# Designing a nanobody against a RelE family toxin

The target was a RelE family toxin protein from Bacteroidota.

Target sequence: MAYSISIAEVAENDIREAFLWYEEQKTNLGSLFGQHVSKAVESIQGNPLKTQIRYGNTRIFLLEKFPYGIHFRVNETKKHVLIVAVFHTSKDAESWTLRG

Starting nanobody, numbered sequentially rather than by an antibody scheme: QVQLQESGGGLVQPGGSLRLSCAASGSGSRILRRGWYRQAPGKQREQVATILEGRSTRYADSVKGRFTISRDNAKNTVYLQMNSLKPEDTAVYYCNAYVWSTTLKFPDSWGQGTQVTVSS

Structure prediction before any mutation:
Amino acid sequence: MAYSISIAEVAENDIREAFLWYEEQKTNLGSLFGQHVSKAVESIQGNPLKTQIRYGNTRIFLLEKFPYGIHFRVNETKKHVLIVAVFHTSKDAESWTLRG
Amino acid sequence: QVQLQESGGGLVQPGGSLRLSCAASGSGSRILRRGWYRQAPGKQREQVATILEGRSTRYADSVKGRFTISRDNAKNTVYLQMNSLKPEDTAVYYCNAYVWSTTLKFPDSWGQGTQVTVSS
């Protein structure tokens, strides 16, 4: 059975803010960012355990063409993926754990 | 899940004006960017004007000073005021919205298009 997926409100805000920033730099660059997030989410959903744990119980999937990582957790019993953050790769690792 | 309905196209003489409207309807989504695009026969679709949520507007060089994008949040509608129209503005005009989705897809939503013809 395929994994279900949801996104925390704070992670939705991460995506919104990144979209707006990229779109201000160049028309349609925010849209391209959004497309890459969607492709990454599909990859995570298809095989979430392939991505190794980086901190606590959280895994990071790096985008191919943008310097962002999708931080997510997997509940194997419920077959569910929760996206908890979408951070720029330069973001301080200490701050990652503030998201719980 | 956002549905877009354009209106306001038509036939107009060079130097004339038209105002296009694009009403958005739907729920569960947030619109991050709205815009107008156009496609003339045999040409690729091109950006005309966009408005970014809480930030800025942008215009194609060919329409700057002649076209104005605006919005009415109470009606969930964006407008394209087109002045000093030229024959080269003849195209199908499409309204676009880049939407926020709870399913992590960020699809563009497109209207069906409205014809603008500038001819003597």

The structures and binding effects described here, however plausible, were predicted and not measured.

1. Introducing R58N, W100F and K105R together gave a predicted improvement in binding. In CDR2, N58 traded arginine's hydrogen bonds to the backbone of target E23 and E24 for one to T27. In CDR3, F100 lay against target E12 and I15 as tryptophan had, and R105 only grazed target S38. Binder S56 gained a hydrogen bond to target E24, while binder R55 lost its contacts, including a salt bridge. No single change could be credited, and all three entered the current lead.

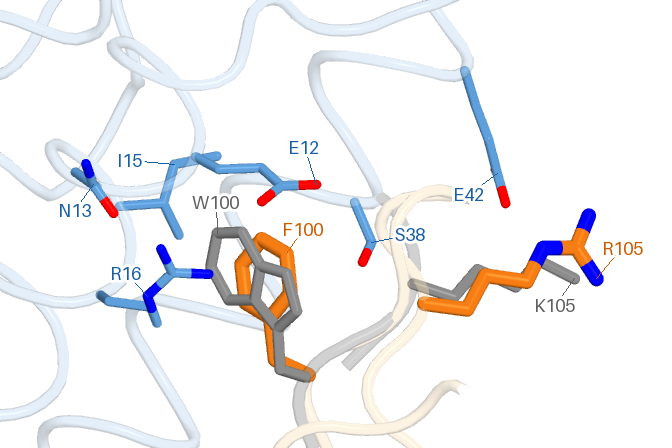
W100F and K105R near target E12, I15, S38 and E42, with old side chains in gray, new ones in orange and target residues in blue. These views use one predicted model apiece and draw its polar contacts as dashes; the text follows the consensus of the predictions, so the two can differ.

2. With G54N in CDR2, the binder's affinity for the target was expected to rise. Glycine had made no lasting contact, whereas asparagine hydrogen-bonded to target E24. A neutral amide can donate a hydrogen bond to a carboxylate, which probably explained the gain. The change was kept.

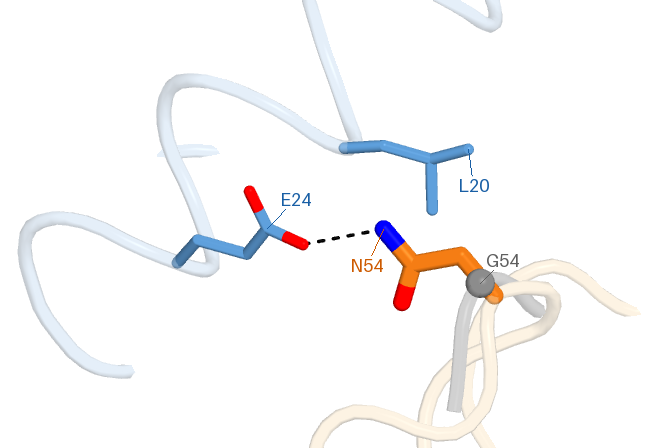
G54N with target L20 and E24.

3. Against the target, N58R made for a worse binder in the prediction. In the current lead, N58 only brushed target E23 and T27, while arginine hydrogen-bonded to T27 and the E24 backbone. These added contacts did not explain the decline, and the change was dropped.

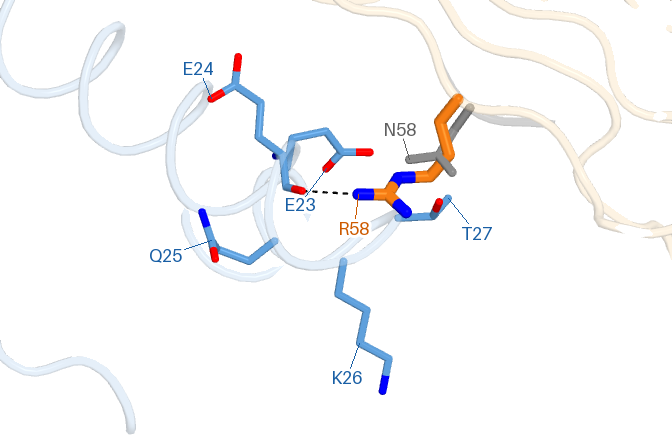
N58R beside target E23 through T27.

4. According to the model, L32R, N58R and T102R together likely diminished binding by a large margin. L32, in CDR1, had rested against target R16 and F19, while N58 and CDR3's T102 had hardly touched the target. The variant could not be placed reliably, so its contacts were unknown and no single change could be blamed. It was discarded.

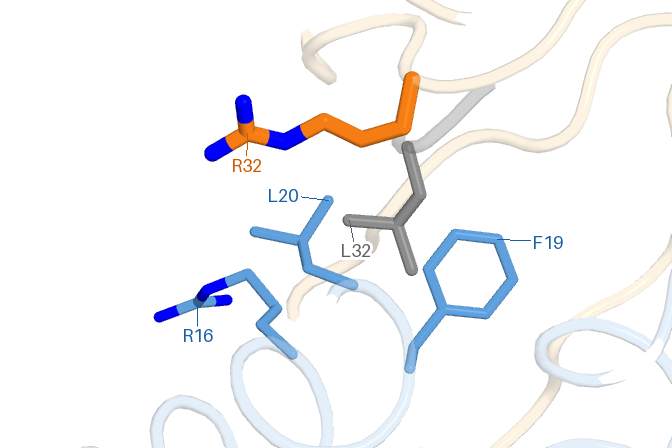
L32R with target R16, F19 and L20.

5. The modelled interface after L32R alone was plausibly far less stable. Again no trustworthy pose emerged, so this change could have accounted for the previous result. Replacing leucine with a positive charge beside target R16 may have been costly in this setting, but there was no structure to confirm it. The current lead stood.

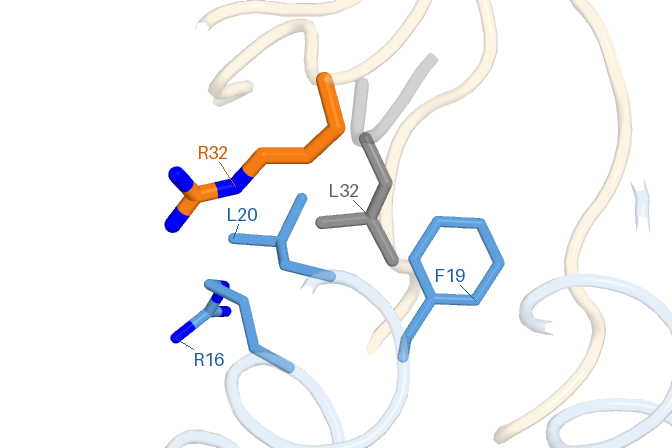
L32R near target R16, F19 and L20.

6. Introducing E53D, S56Y and N58R, all in CDR2, brought a computed improvement in binding. E53 had only skimmed target R16 and L20, but the shorter D53 formed a salt bridge with R16. Y56 lay against target E24 without serine's hydrogen bond, and R58 hydrogen-bonded to target T27 and the backbone of E23 and E24. Since N58R alone had been unfavorable, the gain probably came from its partners or from the combination. This variant became the current lead.

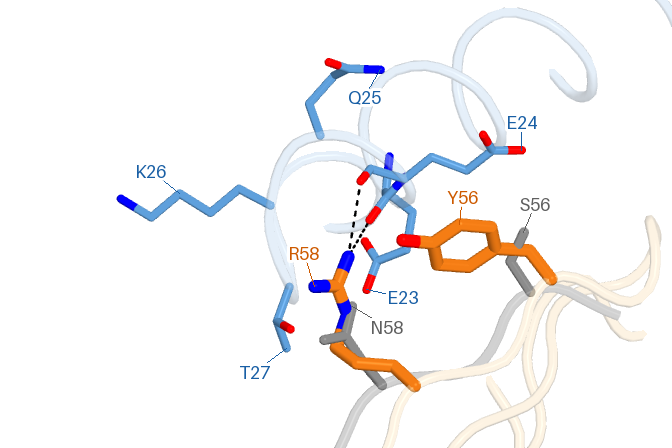
N58R and S56Y beside target E23 through T27.

7. When this new lead carried L32R, its predicted affinity fell sharply. Leucine's contacts with target R16 and F19 gave way to a complex that could not be modelled with confidence. The revised CDR2 had evidently not made arginine acceptable here, and leucine stayed.

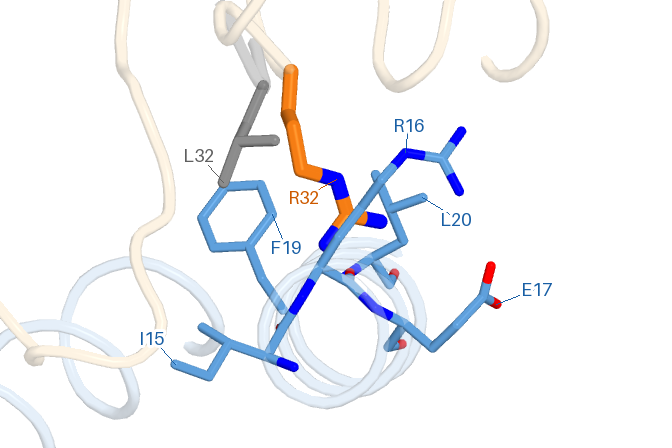
L32R, with the variant laid onto the earlier design's pose, near target R16, F19 and L20.

8. L32Y, Y56N and F106H made for a much worse predicted binder. Y32 kept leucine's contacts and added target I15, and N56 stayed against target E24 while gaining a hydrogen bond to it. In CDR3, however, H106 lost phenylalanine's hold on target I15, G34 and V37. A more polar ring probably suited that nonpolar patch poorly, although the change was not isolated. None of the three was kept.

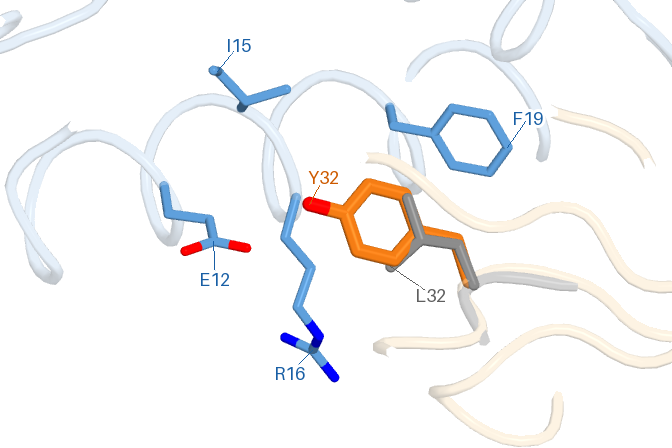
L32Y with target E12, I15, R16 and F19.

9. By the model's account, Y98F in CDR3 likely weakened binding. Both rings sat against target F19 and S31, so the contacts offered no clear explanation. Only the hydroxyl had been removed, which suggested that it had a useful polar role. Tyrosine was retained.

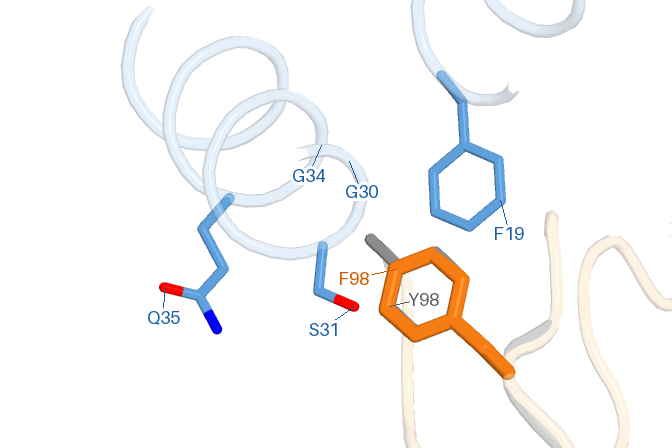
Y98F with target F19, S31, G34 and Q35.

10. After L32Y alone, the computed interface was plausibly about as stable as before. Tyrosine covered target R16 and F19 as leucine had, while binder F100 shifted from target I15 to I7. The large loss in variant 8 therefore pointed toward Y56N, F106H or the combination. The current lead was unchanged.

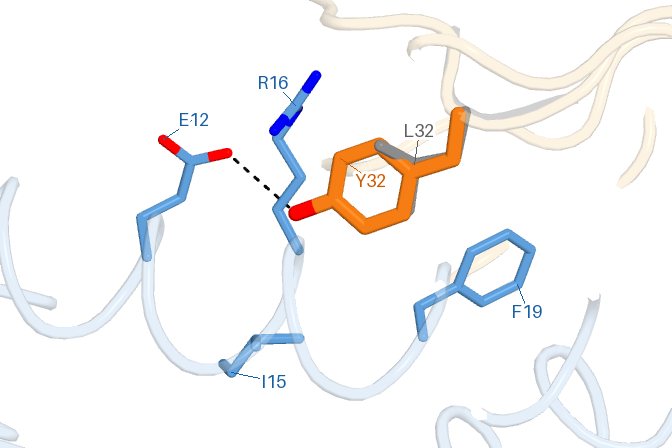
L32Y near target E12, I15, R16 and F19.

11. Introducing P107T in CDR3 improved predicted binding. Neither residue made steady contact with the target. Elsewhere, binder R30 gained a salt bridge with target E12 and binder L104 reached target I15, while binder R105 lost a salt bridge with target E42. Removing proline's backbone constraint may have let the loops settle differently. The change was carried forward.

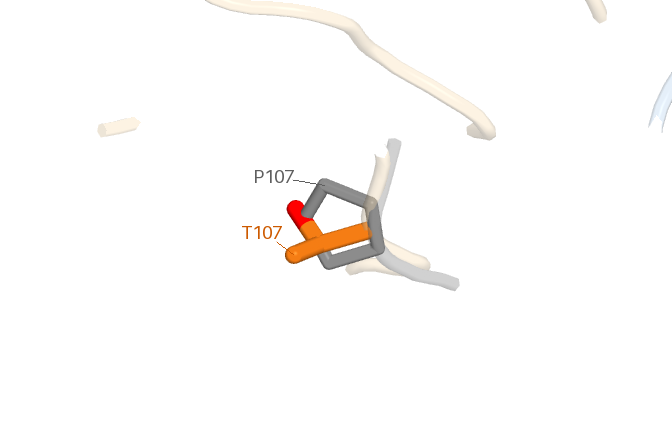
P107T, with no target residue close enough to be drawn.

12. With N54D in the binder, affinity was expected to fall. Asparagine had touched target L20 and hydrogen-bonded to E24, whereas aspartate held neither. The two are similar in size, so the likely cause was swapping a hydrogen-bond donor for a negative charge near a glutamate. Small contact gains in CDR1 did not compensate, and N54 stayed.

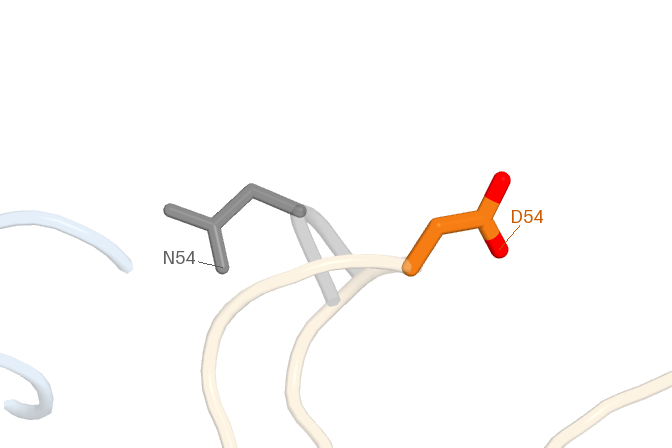
N54D, with the old binder laid onto the new pose and no target residue close enough to be drawn.

13. L32P, Y56S and F100L produced a far worse binder in the model. P32 kept target F19 but lost R16, S56 still touched target E24, and L100 scarcely reached target E12 and I15. Binder L104 also lost its backbone hydrogen bond to target S38. Smaller side chains probably covered the surface less well, and proline may have strained CDR1, but these effects could not be separated. The variant was set aside.

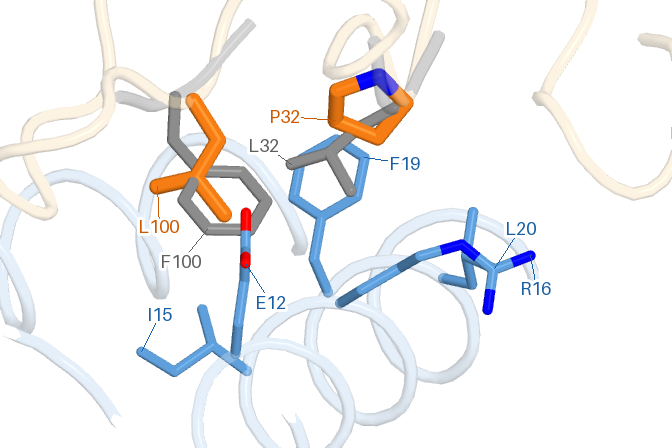
L32P and F100L with target E12, I15, R16, F19 and L20.

14. The model indicated that Y56F likely had little effect on binding. Either ring lay against target E24, so this hydroxyl, unlike that of binder Y98, appeared dispensable. The current lead kept tyrosine.

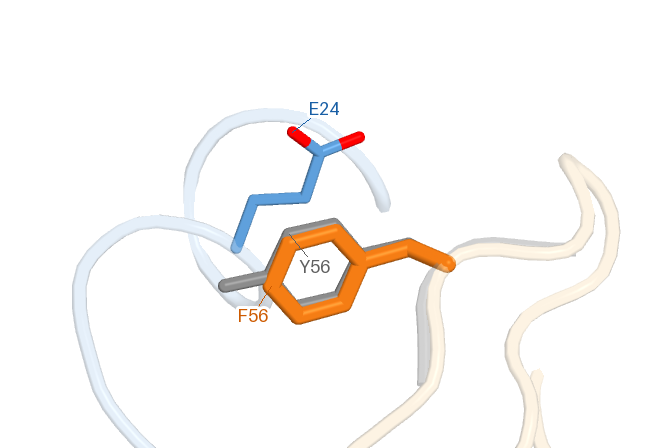
Y56F with target E24.

15. The predicted interface after R33H, N54V and R58H was plausibly much less stable. In CDR1, H33 still touched target F19 but lost arginine's salt bridge with E23 and hydrogen bond to S31. V54 and H58 made no steady contacts, and binder D53 lost its salt bridge with target R16. Removing so much of the polar network at once probably caused the decline. All three changes were rejected.

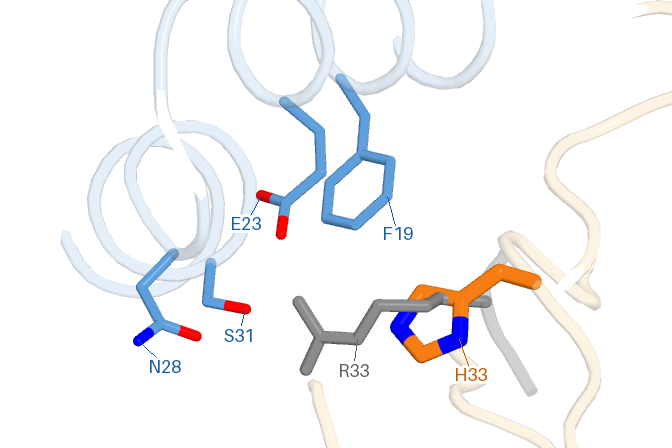
R33H with target F19, E23, N28 and S31.

16. Introducing R33Y gave no clear shift in computed binding. Tyrosine also kept target F19 while giving up E23 and S31, but here binder R58 formed a salt bridge with target E23. That handover may have offset the loss, and it had been unavailable in variant 15, where both arginines were replaced. The current lead kept R33.

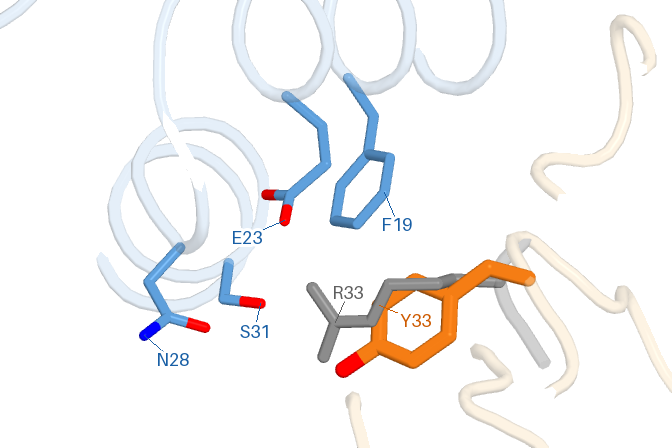
R33Y with target F19, E23, N28 and S31.

17. When the current lead carried L32R, its predicted affinity rose. Arginine preserved leucine's contacts with target R16 and F19 and added a salt bridge with E12, despite the like charge of R16 nearby. Binder L104 gained target I5 but lost I15 and its hydrogen bond to S38. The only sequence difference from variant 7 was P107T, which may have allowed an arrangement in which the salt bridge outweighed the repulsion. The change was kept.

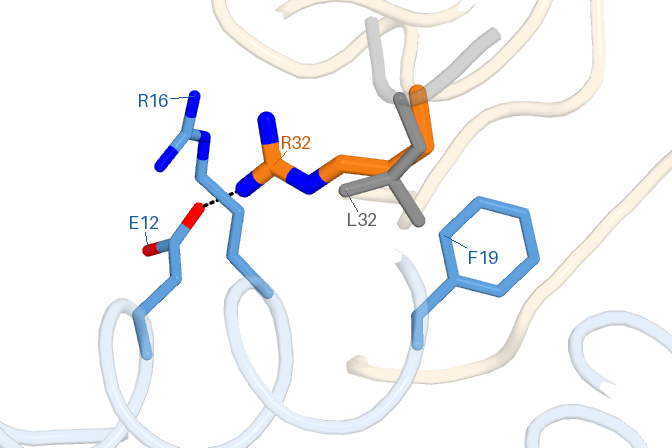
L32R with target E12, R16 and F19.

Variant 17 was the best design overall, with a confidently modelled interface and far better predicted binding than the start. It carried L32R, E53D, G54N, S56Y, W100F, K105R and P107T, with position 58 back at its original arginine.

Final sequence: QVQLQESGGGLVQPGGSLRLSCAASGSGSRIRRRGWYRQAPGKQREQVATILDNRYTRYADSVKGRFTISRDNAKNTVYLQMNSLKPEDTAVYYCNAYVFSTTLRFTDSWGQGTQVTVSS

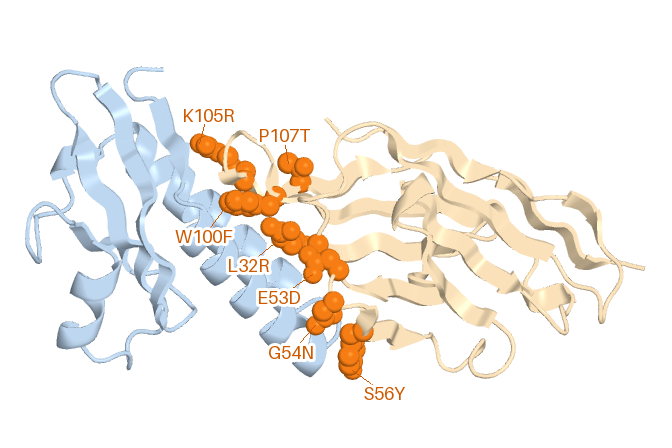
The whole final complex, with the target in pale blue, the binder in pale orange and side chains that differ from the start as orange spheres.

## What the predictions favor against this target

The predictions favored ring-shaped and nonpolar side chains over the target's hydrophobic surface. Binder F100 covered target I7 and I15, F106 covered I15, G34 and V37, and L104 lay along strand residues I5 to I7. Binder Y98 rested on target F19 and, in the final model, hydrogen-bonded to the S31 backbone, which may explain why tyrosine was preferred to phenylalanine.

Around that surface, they favored complementary charges and hydrogen-bond donors. Binder R30 and R32 paired with target E12, D53 with R16, and R33 with E23. Target E24 took a hydrogen bond from binder N54 and contact from Y56, where phenylalanine served about as well. Arginine at binder position 32 helped only once T107 was present, and arginine at 58 was gained only alongside D53 and Y56, so both need judging in context.

The predictions argued against a negative charge at binder position 54, losing the hydroxyl at 98, and R32 with proline still at 107. Less certainly, because they appeared only in combinations, they also disfavored histidine at 106, leucine at 100, proline at 32 and replacing both R33 and R58 at once.